The target is a periplasmic fimbrial chaperone from Salmonella enterica, possibly just one domain of it, and the binder was a 118-residue nanobody.

Target sequence: MDKTHPWQTKLTLTYQSDGVIFDNPTPFYLVISNAGSKENETASGFKNLLIAPREKVTSPIKGASLGSSPVVGYVDDYGGHRLLVFTCSGNTCKVNEEKTRDAEKKANK

Starting nanobody: QVQLVESGGGLVQPGGSLRLSCVASGFTGTFINSNWFRQAPGKEREFVAGVNFLGGRTYYADSVKGRFTVSRDDAKNTVYLQMNSLKPEDTGVYYCKRVDLETLENLWGQGTQVTVSS

A model of the two together, with the target as the first chain:
């Protein structure tokens, strides 16, 4: 699998009044190990998520705890703990690939 | 406790074959994946091949595609690496690495030596 274009970048978040939806549009399982408002921070109440192919899971964490640029951790095929940096527009957040690459380059030093 | 043990390494001539095994013992849960890494002296450890137990995908480094095959025997908690058409640059210590689905912790074996030399 190509390490530079992981399918996990397709993950989207949607903030709702009773939680945050983690939406996996891919044909692969996603294992989410962390979610927070910045690197190395975990939103209160977050628990690891296993998201089946093409499914959604609602985590009961608050969108306010994630803010406008959430950082999500996942476990990749190689057993690495990786990061996804998001940019939000309204209540919907998508992976920002450039910020993600920058965050991963910094973490891997 | 939980252990990963690699076996099947040895000395082989170029063009030869070996089959490595990675056996998990003392474990009753589920792993996310099982990956093979190798390290030659003076070099960084590098990914070789692996399998994701969530969905069953196998994946390979470019340098081994078409020559190496990952397979599994779940009843024995064993993952295999079939290495064909071996080259001197395949020489190194081969390590098995797995991630525990529940704890998300990485487990490593102690490694098995593969030497490809005439």
């Amino acid at each position: 699998m190509d390490k530079t274009h992981p399918w996990q970048t397709k993950l989207t978040l949607t903030y709702q009044s009773d939680g945050v939806i983690f939406d996996n549009p891919t044909p692969f399982y996603l294992v989410i190990s962390n979610a927070g408002s910045k690197e190395n921070e975990t939103a209160s109440g977050f628990k690891n998520l296993l998201i089946a192919p093409r499914e959604k899971v609602t985590s009961p964490i608050k969108g306010a705890s994630l803010g406008s640029s959430p950082v999500v951790g996942y476990v990749d095929d190689y057993g690495g703990h990786r990061l996804l940096v998001f940019t939000c527009s309204g209540n919907t957040c998508k992976v920002n690939e450039e910020k993600t690459r920058d965050a991963e380059k910094k973490a891997n030093k | 406790q939980v252990q990963l043990v690699e076996s099947g390494g040895g000395l082989v001539q170029p063009g030869g074959s070996l089959r490595l095994s990675c056996v998990a013992s003392g474990f009753t849960g589920t792993f996310i994946n099982s990956n093979w890494f190798r390290q030659a002296p003076g070099k960084e450890r590098e990914f070789v091949a692996g399998v994701n137990f969530l969905g069953g995908r196998t994946y390979y480094a470019d340098s081994v595609k078409g020559r190496f095959t990952v397979s599994r025997d779940d009843a024995k908690n064993t993952v295999y690496l079939q290495m064909n058409s071996l080259k001197p640059e395949d020489t190194g210590v081969y390590y098995c690495k797995r991630v525990d689905l529940e704890t998300l912790e990485n487990l490593w074996g102690q490694g098995t030596q593969v030497t490809v030399s005439s």

The site centered on the target's Val75 to His81 stretch, with Asp77 and Tyr78 in a loop, flanked by Trp7, Phe28, Tyr29, Val31 to Ser33, Asn48 and Leu50. Numbering runs sequentially along each chain, without an antibody scheme. All structures and binding effects here were computed, so read them as predictions rather than measurements. Every edit was made to the nanobody, and the baseline means the best design up to that point.

## Mutant 1: L54I

Leu54 in CDR2 rested against target Tyr29. The predicted change in binding for L54I was a large decrease, and the model could not place the nanobody reliably. Isoleucine is just as greasy but branches nearer the backbone, so shape probably mattered.

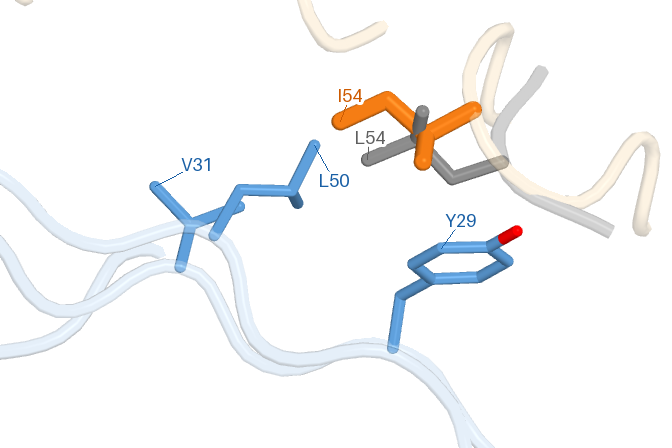
L54I beside target Tyr29, Val31 and Leu50, with the old side chain gray, the new one orange and target residues blue. Throughout, dashed lines are the polar contacts of just the one model drawn; the text goes by what most predictions agree on, which may be fewer bonds.

## Mutant 2: R57K

Arg57 in CDR2 lay against target Trp7 and Phe28 and formed a salt bridge with Asp77. R57K fell far short of the baseline in predicted binding, with no dependable docking. Lysine keeps the charge but lacks arginine's flat end, which may have suited the aromatic surface.

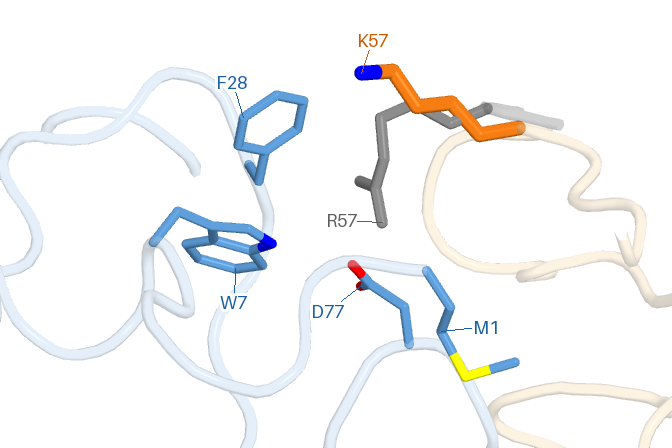
R57K with target Met1, Trp7, Phe28 and Asp77.

## Mutant 3: L101R

Leu101 in CDR3 only grazed target Val31. Introducing L101R improved predicted binding, making this the baseline. Arg101 merely brushed target Leu50, while binder Leu104 picked up target Val31 and binder Ile32 lost target Val75. Those shifts did not clearly explain the gain.

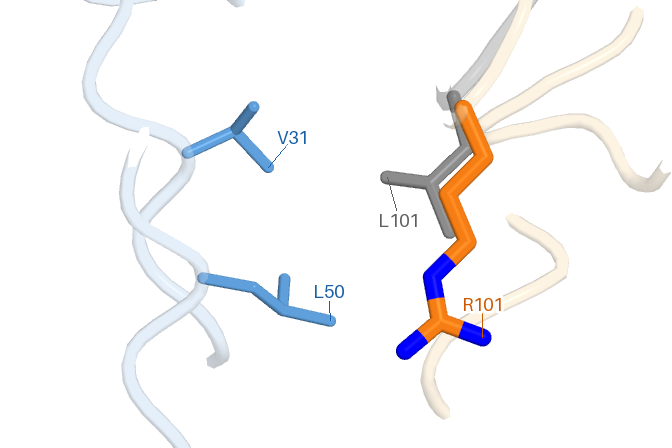
L101R near target Val31 and Leu50.

## Mutant 4: R101M/N106Y

In CDR3, Arg101 skimmed target Leu50, and Asn106 touched target Gly79 and hydrogen-bonded to its backbone. For R101M/N106Y, predicted affinity declined sharply.

Met101 stayed marginal, while Tyr106 spread across target Gly79 to His81, making two backbone hydrogen bonds. However, binder Asn33 and Lys97 lost their bonds to the backbone of target Asp76 and Tyr78, respectively. The ring may have displaced the central contacts, though neither edit was tested alone.

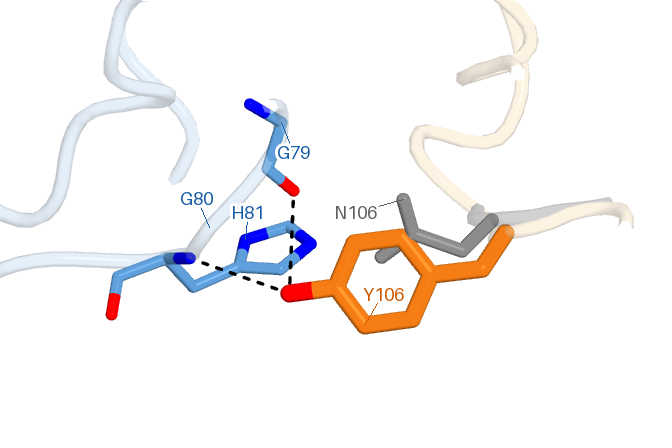
N106Y against target Gly79, Gly80 and His81.

## Mutant 5: N33D/L104F

Asn33 in CDR1 hydrogen-bonded to the backbone of target Asp76 and Asp77. Leu104 in CDR3 nestled among target Val31, Ser33, Asn48 and Val75, its backbone bonding to His81. With N33D/L104F applied, modeled binding was greatly reduced, and no convincing complex emerged. Either a negative charge beside two aspartates or an oversized ring could have been responsible.

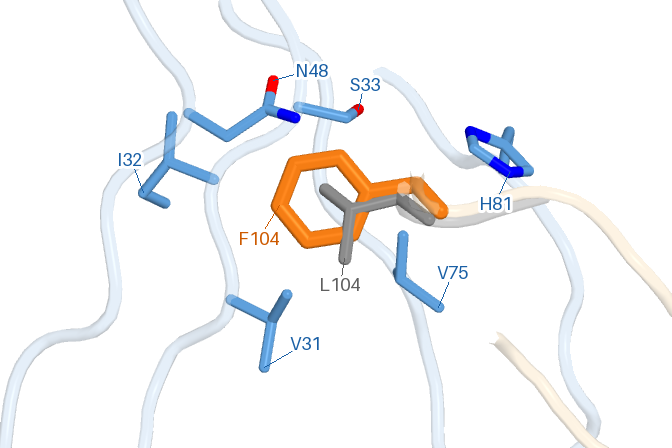
L104F laid onto the earlier design's pose, among target Val31, Ile32, Ser33, Asn48, Val75 and His81.

## Mutant 6: E102Y

Glu102 in CDR3 made only glancing contact with target Asn48. What the model showed for E102Y was much looser binding. Tyr102 bonded to that asparagine through its backbone, but binder Asn33, Tyr59 and Lys97 each lost a bond to the target's Asp76 to Tyr78 backbone. Replacement bonds formed, yet this peripheral edit seemed to have unsettled the center.

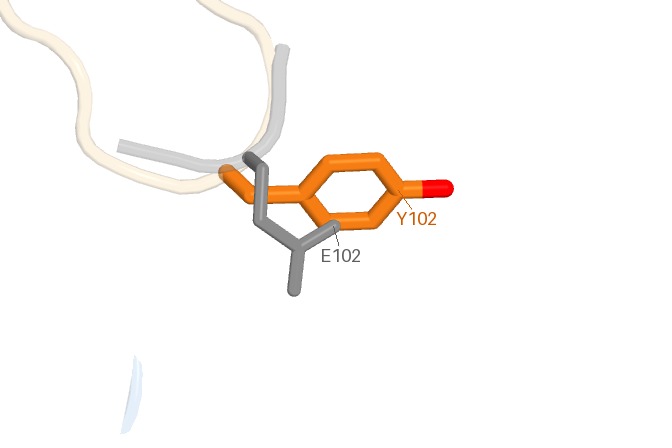
E102Y, with no target residue close enough to be drawn.

## Mutant 7: G55A

Gly55 in CDR2 lightly touched target Tyr29. The computed effect of G55A was a steep drop in binding. Ala55 made no consistent contact, and despite new bonds elsewhere, binder Asn33 lost both its backbone partners and binder Tyr59 lost its one. The loop may need a conformation that glycine adopts most easily.

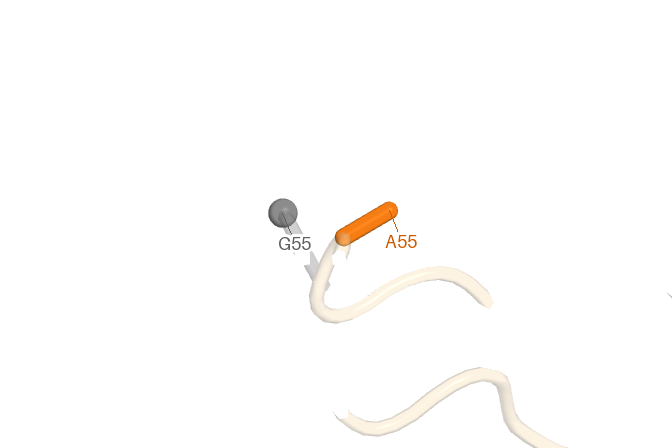
G55A, with no target residue within drawing range.

## Mutant 8: R57Y/R101L

Arg57 still contacted target Trp7, Phe28 and Asp77, while Arg101 grazed target Leu50. R57Y/R101L outperformed the baseline in predicted binding and replaced it.

Tyr57 lay against target Phe28 and Asp77 and hydrogen-bonded to the latter, giving up Trp7 and the salt bridge. Leu101 remained peripheral. Because R101L restored the original residue, only R57Y separated this design from the start, so that improvement belonged to tyrosine. Like arginine, and unlike lysine, it offers a flat face plus a hydrogen-bond donor, probably what this spot needed.

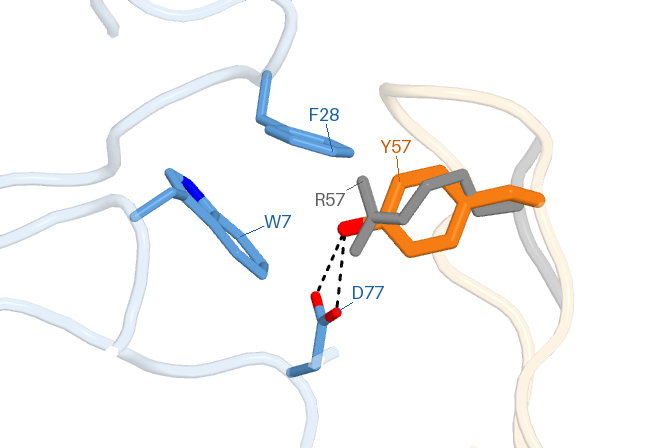
R57Y with target Trp7, Phe28 and Asp77.

## Mutant 9: N35Y

Asn35 in CDR1 hydrogen-bonded to the backbone of target Asp77. Introducing N35Y weakened predicted binding drastically and left the binding mode uncertain. Tyrosine probably could not reproduce that short polar contact in the space available.

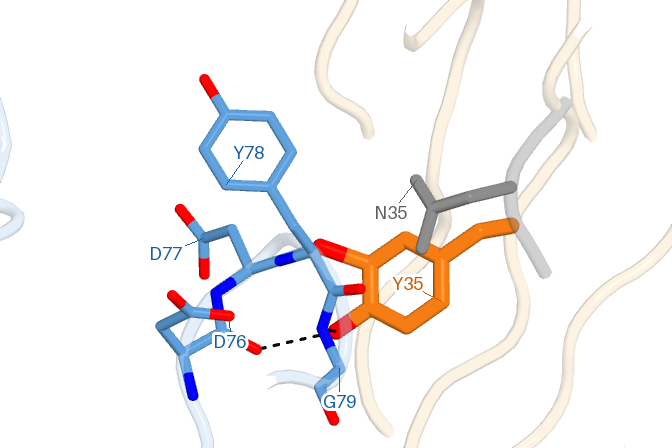
N35Y beside target Asp76, Asp77, Tyr78 and Gly79.

## Mutant 10: N106Q

Asn106 bonded to the backbone of target Gly79. For N106Q, predicted affinity held roughly steady, and the baseline stayed. Gln106 kept that bond and also touched target His81, suggesting that a slightly longer amide could do the same job.

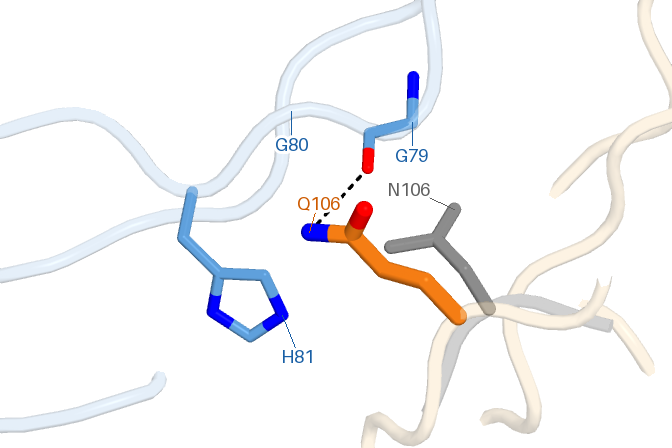
N106Q near target Gly79, Gly80 and His81.

## Mutant 11: N33F

Asn33 held the backbone of target Asp76 and Asp77. With N33F applied, binding was predicted to be reduced. Phe33 touched target Val75 and Asp77 to Gly79, but its ring could make neither hydrogen bond, and binder Val99 lost target Val75. The extra packing apparently did not repay those losses.

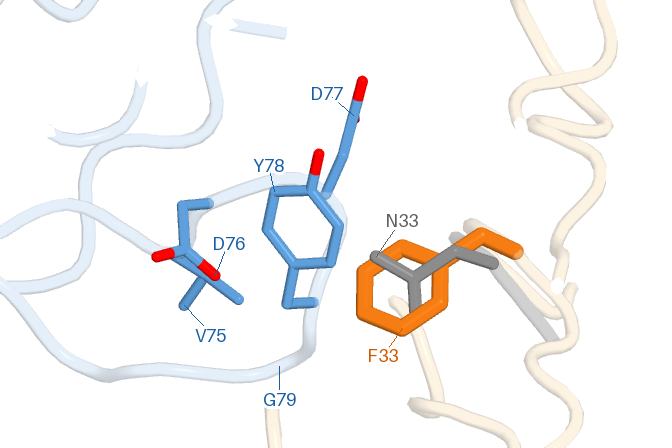
N33F against target Val75 through Gly79.

## Mutant 12: L104R/N106D

Leu104 occupied the target patch around Val31 and Val75, and Asn106 bonded to the target's Gly79 backbone. Introducing L104R/N106D gave looser modeled binding.

Arg104 reached the backbone of target Ile32 and Leu49 but let go of Val75 and His81. Asp106 bonded to target His81 instead of Gly79. Losing hydrophobic contact or losing the amide could each have hurt, and the two effects could not be separated.

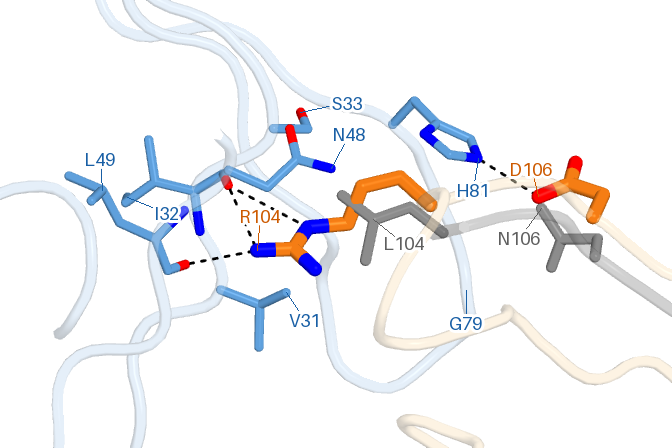
L104R/N106D with target Val31, Ile32, Ser33, Asn48, Leu49, Gly79 and His81.

## Mutant 13: N35G/N106Y

Asn35 and Asn106 bonded to the backbone of target Asp77 and Gly79, respectively. The predicted change for N35G/N106Y was a large loss of binding, with no trustworthy placement. Glycine removed a bonding side chain and tyrosine added bulk, and either might have been enough.

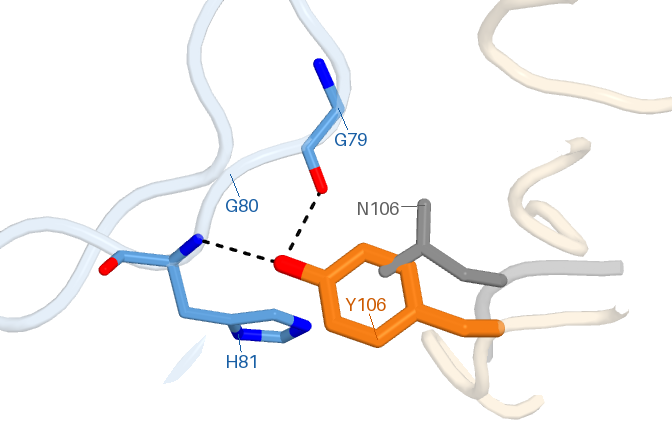
N106Y near target Gly79, Gly80 and His81.

## Mutant 14: G55S

Gly55 sat at the fringe of target Tyr29. G55S badly underperformed the baseline in predicted binding, and the model found no reliable arrangement. Together with alanine, this suggested that even a small side chain disturbed the loop, whether polar or not.

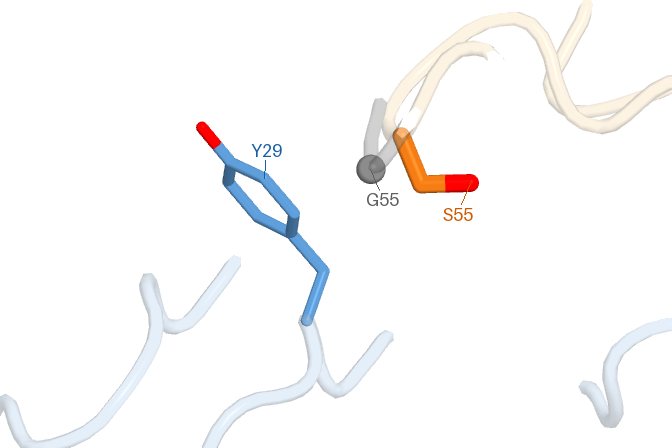
G55S near target Tyr29.

## Mutant 15: N33Y/N35S

Both asparagines bonded to the target's Asp77 backbone, and Asn33 also reached Asp76. Introducing N33Y/N35S greatly weakened predicted binding. Tyr33 lay along target Val75 to Asp77 and bonded to the Val75 backbone instead, while Ser35 made no lasting contact. Losing all three original bonds was a likely cause, though each edit's share was unclear.

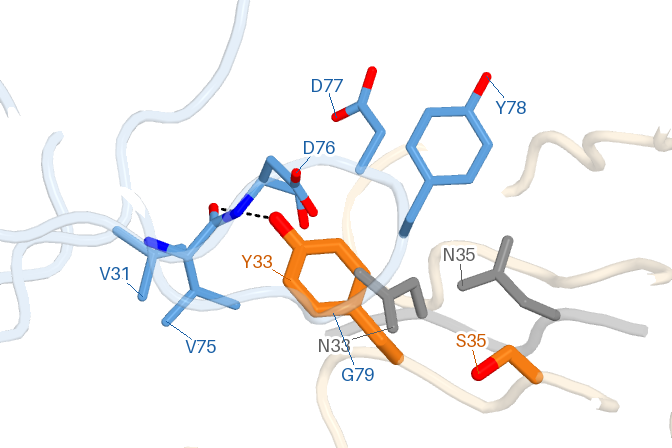
N33Y/N35S with target Val31 and Val75 through Gly79.

## Mutant 16: L101F

Leu101 just brushed target Leu50. For L101F, computed affinity declined steeply. Phe101 pressed against target Val31 and Leu50 and bonded to Asn48 through its backbone, but binder Leu104 lost target Val31 and Val75. The rigid ring may have crowded Leu104, which leucine and flexible arginine at 101 had avoided.

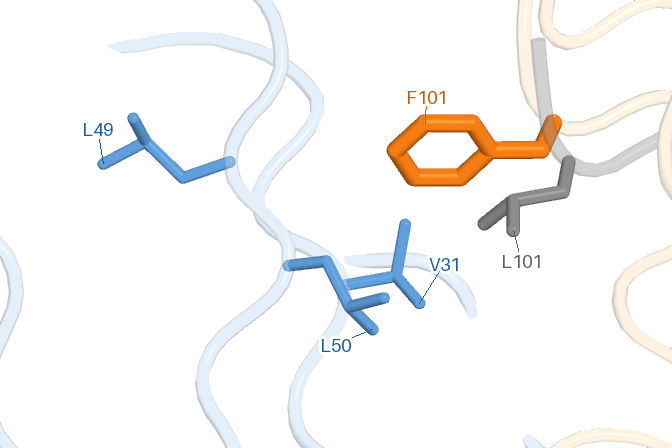
L101F against target Val31, Leu49 and Leu50.

## What this target wants

The best design was mutant 8, the starting nanobody plus R57Y. It was predicted to bind far better than the start, with a confidently modeled interface.

Final sequence: QVQLVESGGGLVQPGGSLRLSCVASGFTGTFINSNWFRQAPGKEREFVAGVNFLGGYTYYADSVKGRFTVSRDDAKNTVYLQMNSLKPEDTGVYYCKRVDLETLENLWGQGTQVTVSS

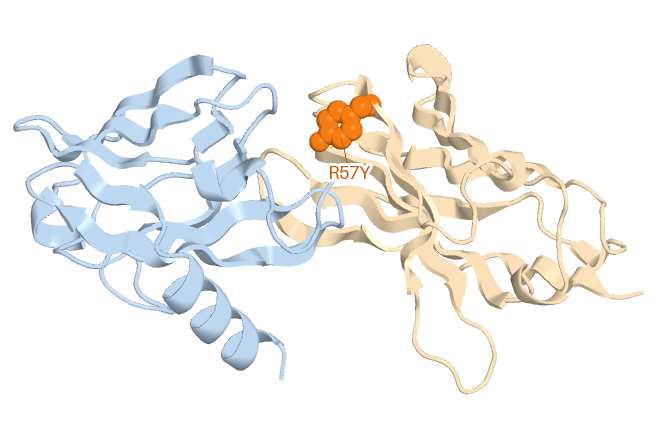
The final complex, with the target pale blue, the binder pale orange and the changed side chain as orange spheres.

The predictions favored compact hydrogen-bonding groups along the target's Asp76 to Gly79 backbone: binder Asn33 and Asn35, with either Asn or Gln at 106. At binder position 57 they favored a flat donor, tyrosine above all, between target Phe28 and Asp77. Leucine suited binder position 54, against target Tyr29, and position 104, against target Val31 and Val75, although 104 was only changed in pairs.

Binder Asn52, Tyr59 and Lys97 supplied further hydrogen bonds to target Asp77 and Tyr78, and binder Ile32, Phe47 and Val99 supplied packing, but none of these was varied.

The models argued against replacing binder Gly55, putting Ile at 54 or Lys at 57, and adding aromatic rings at 33, 35, 101 or 102. Extra contacts generally did not help predicted binding when they cost the existing backbone bonds or Leu104's packing.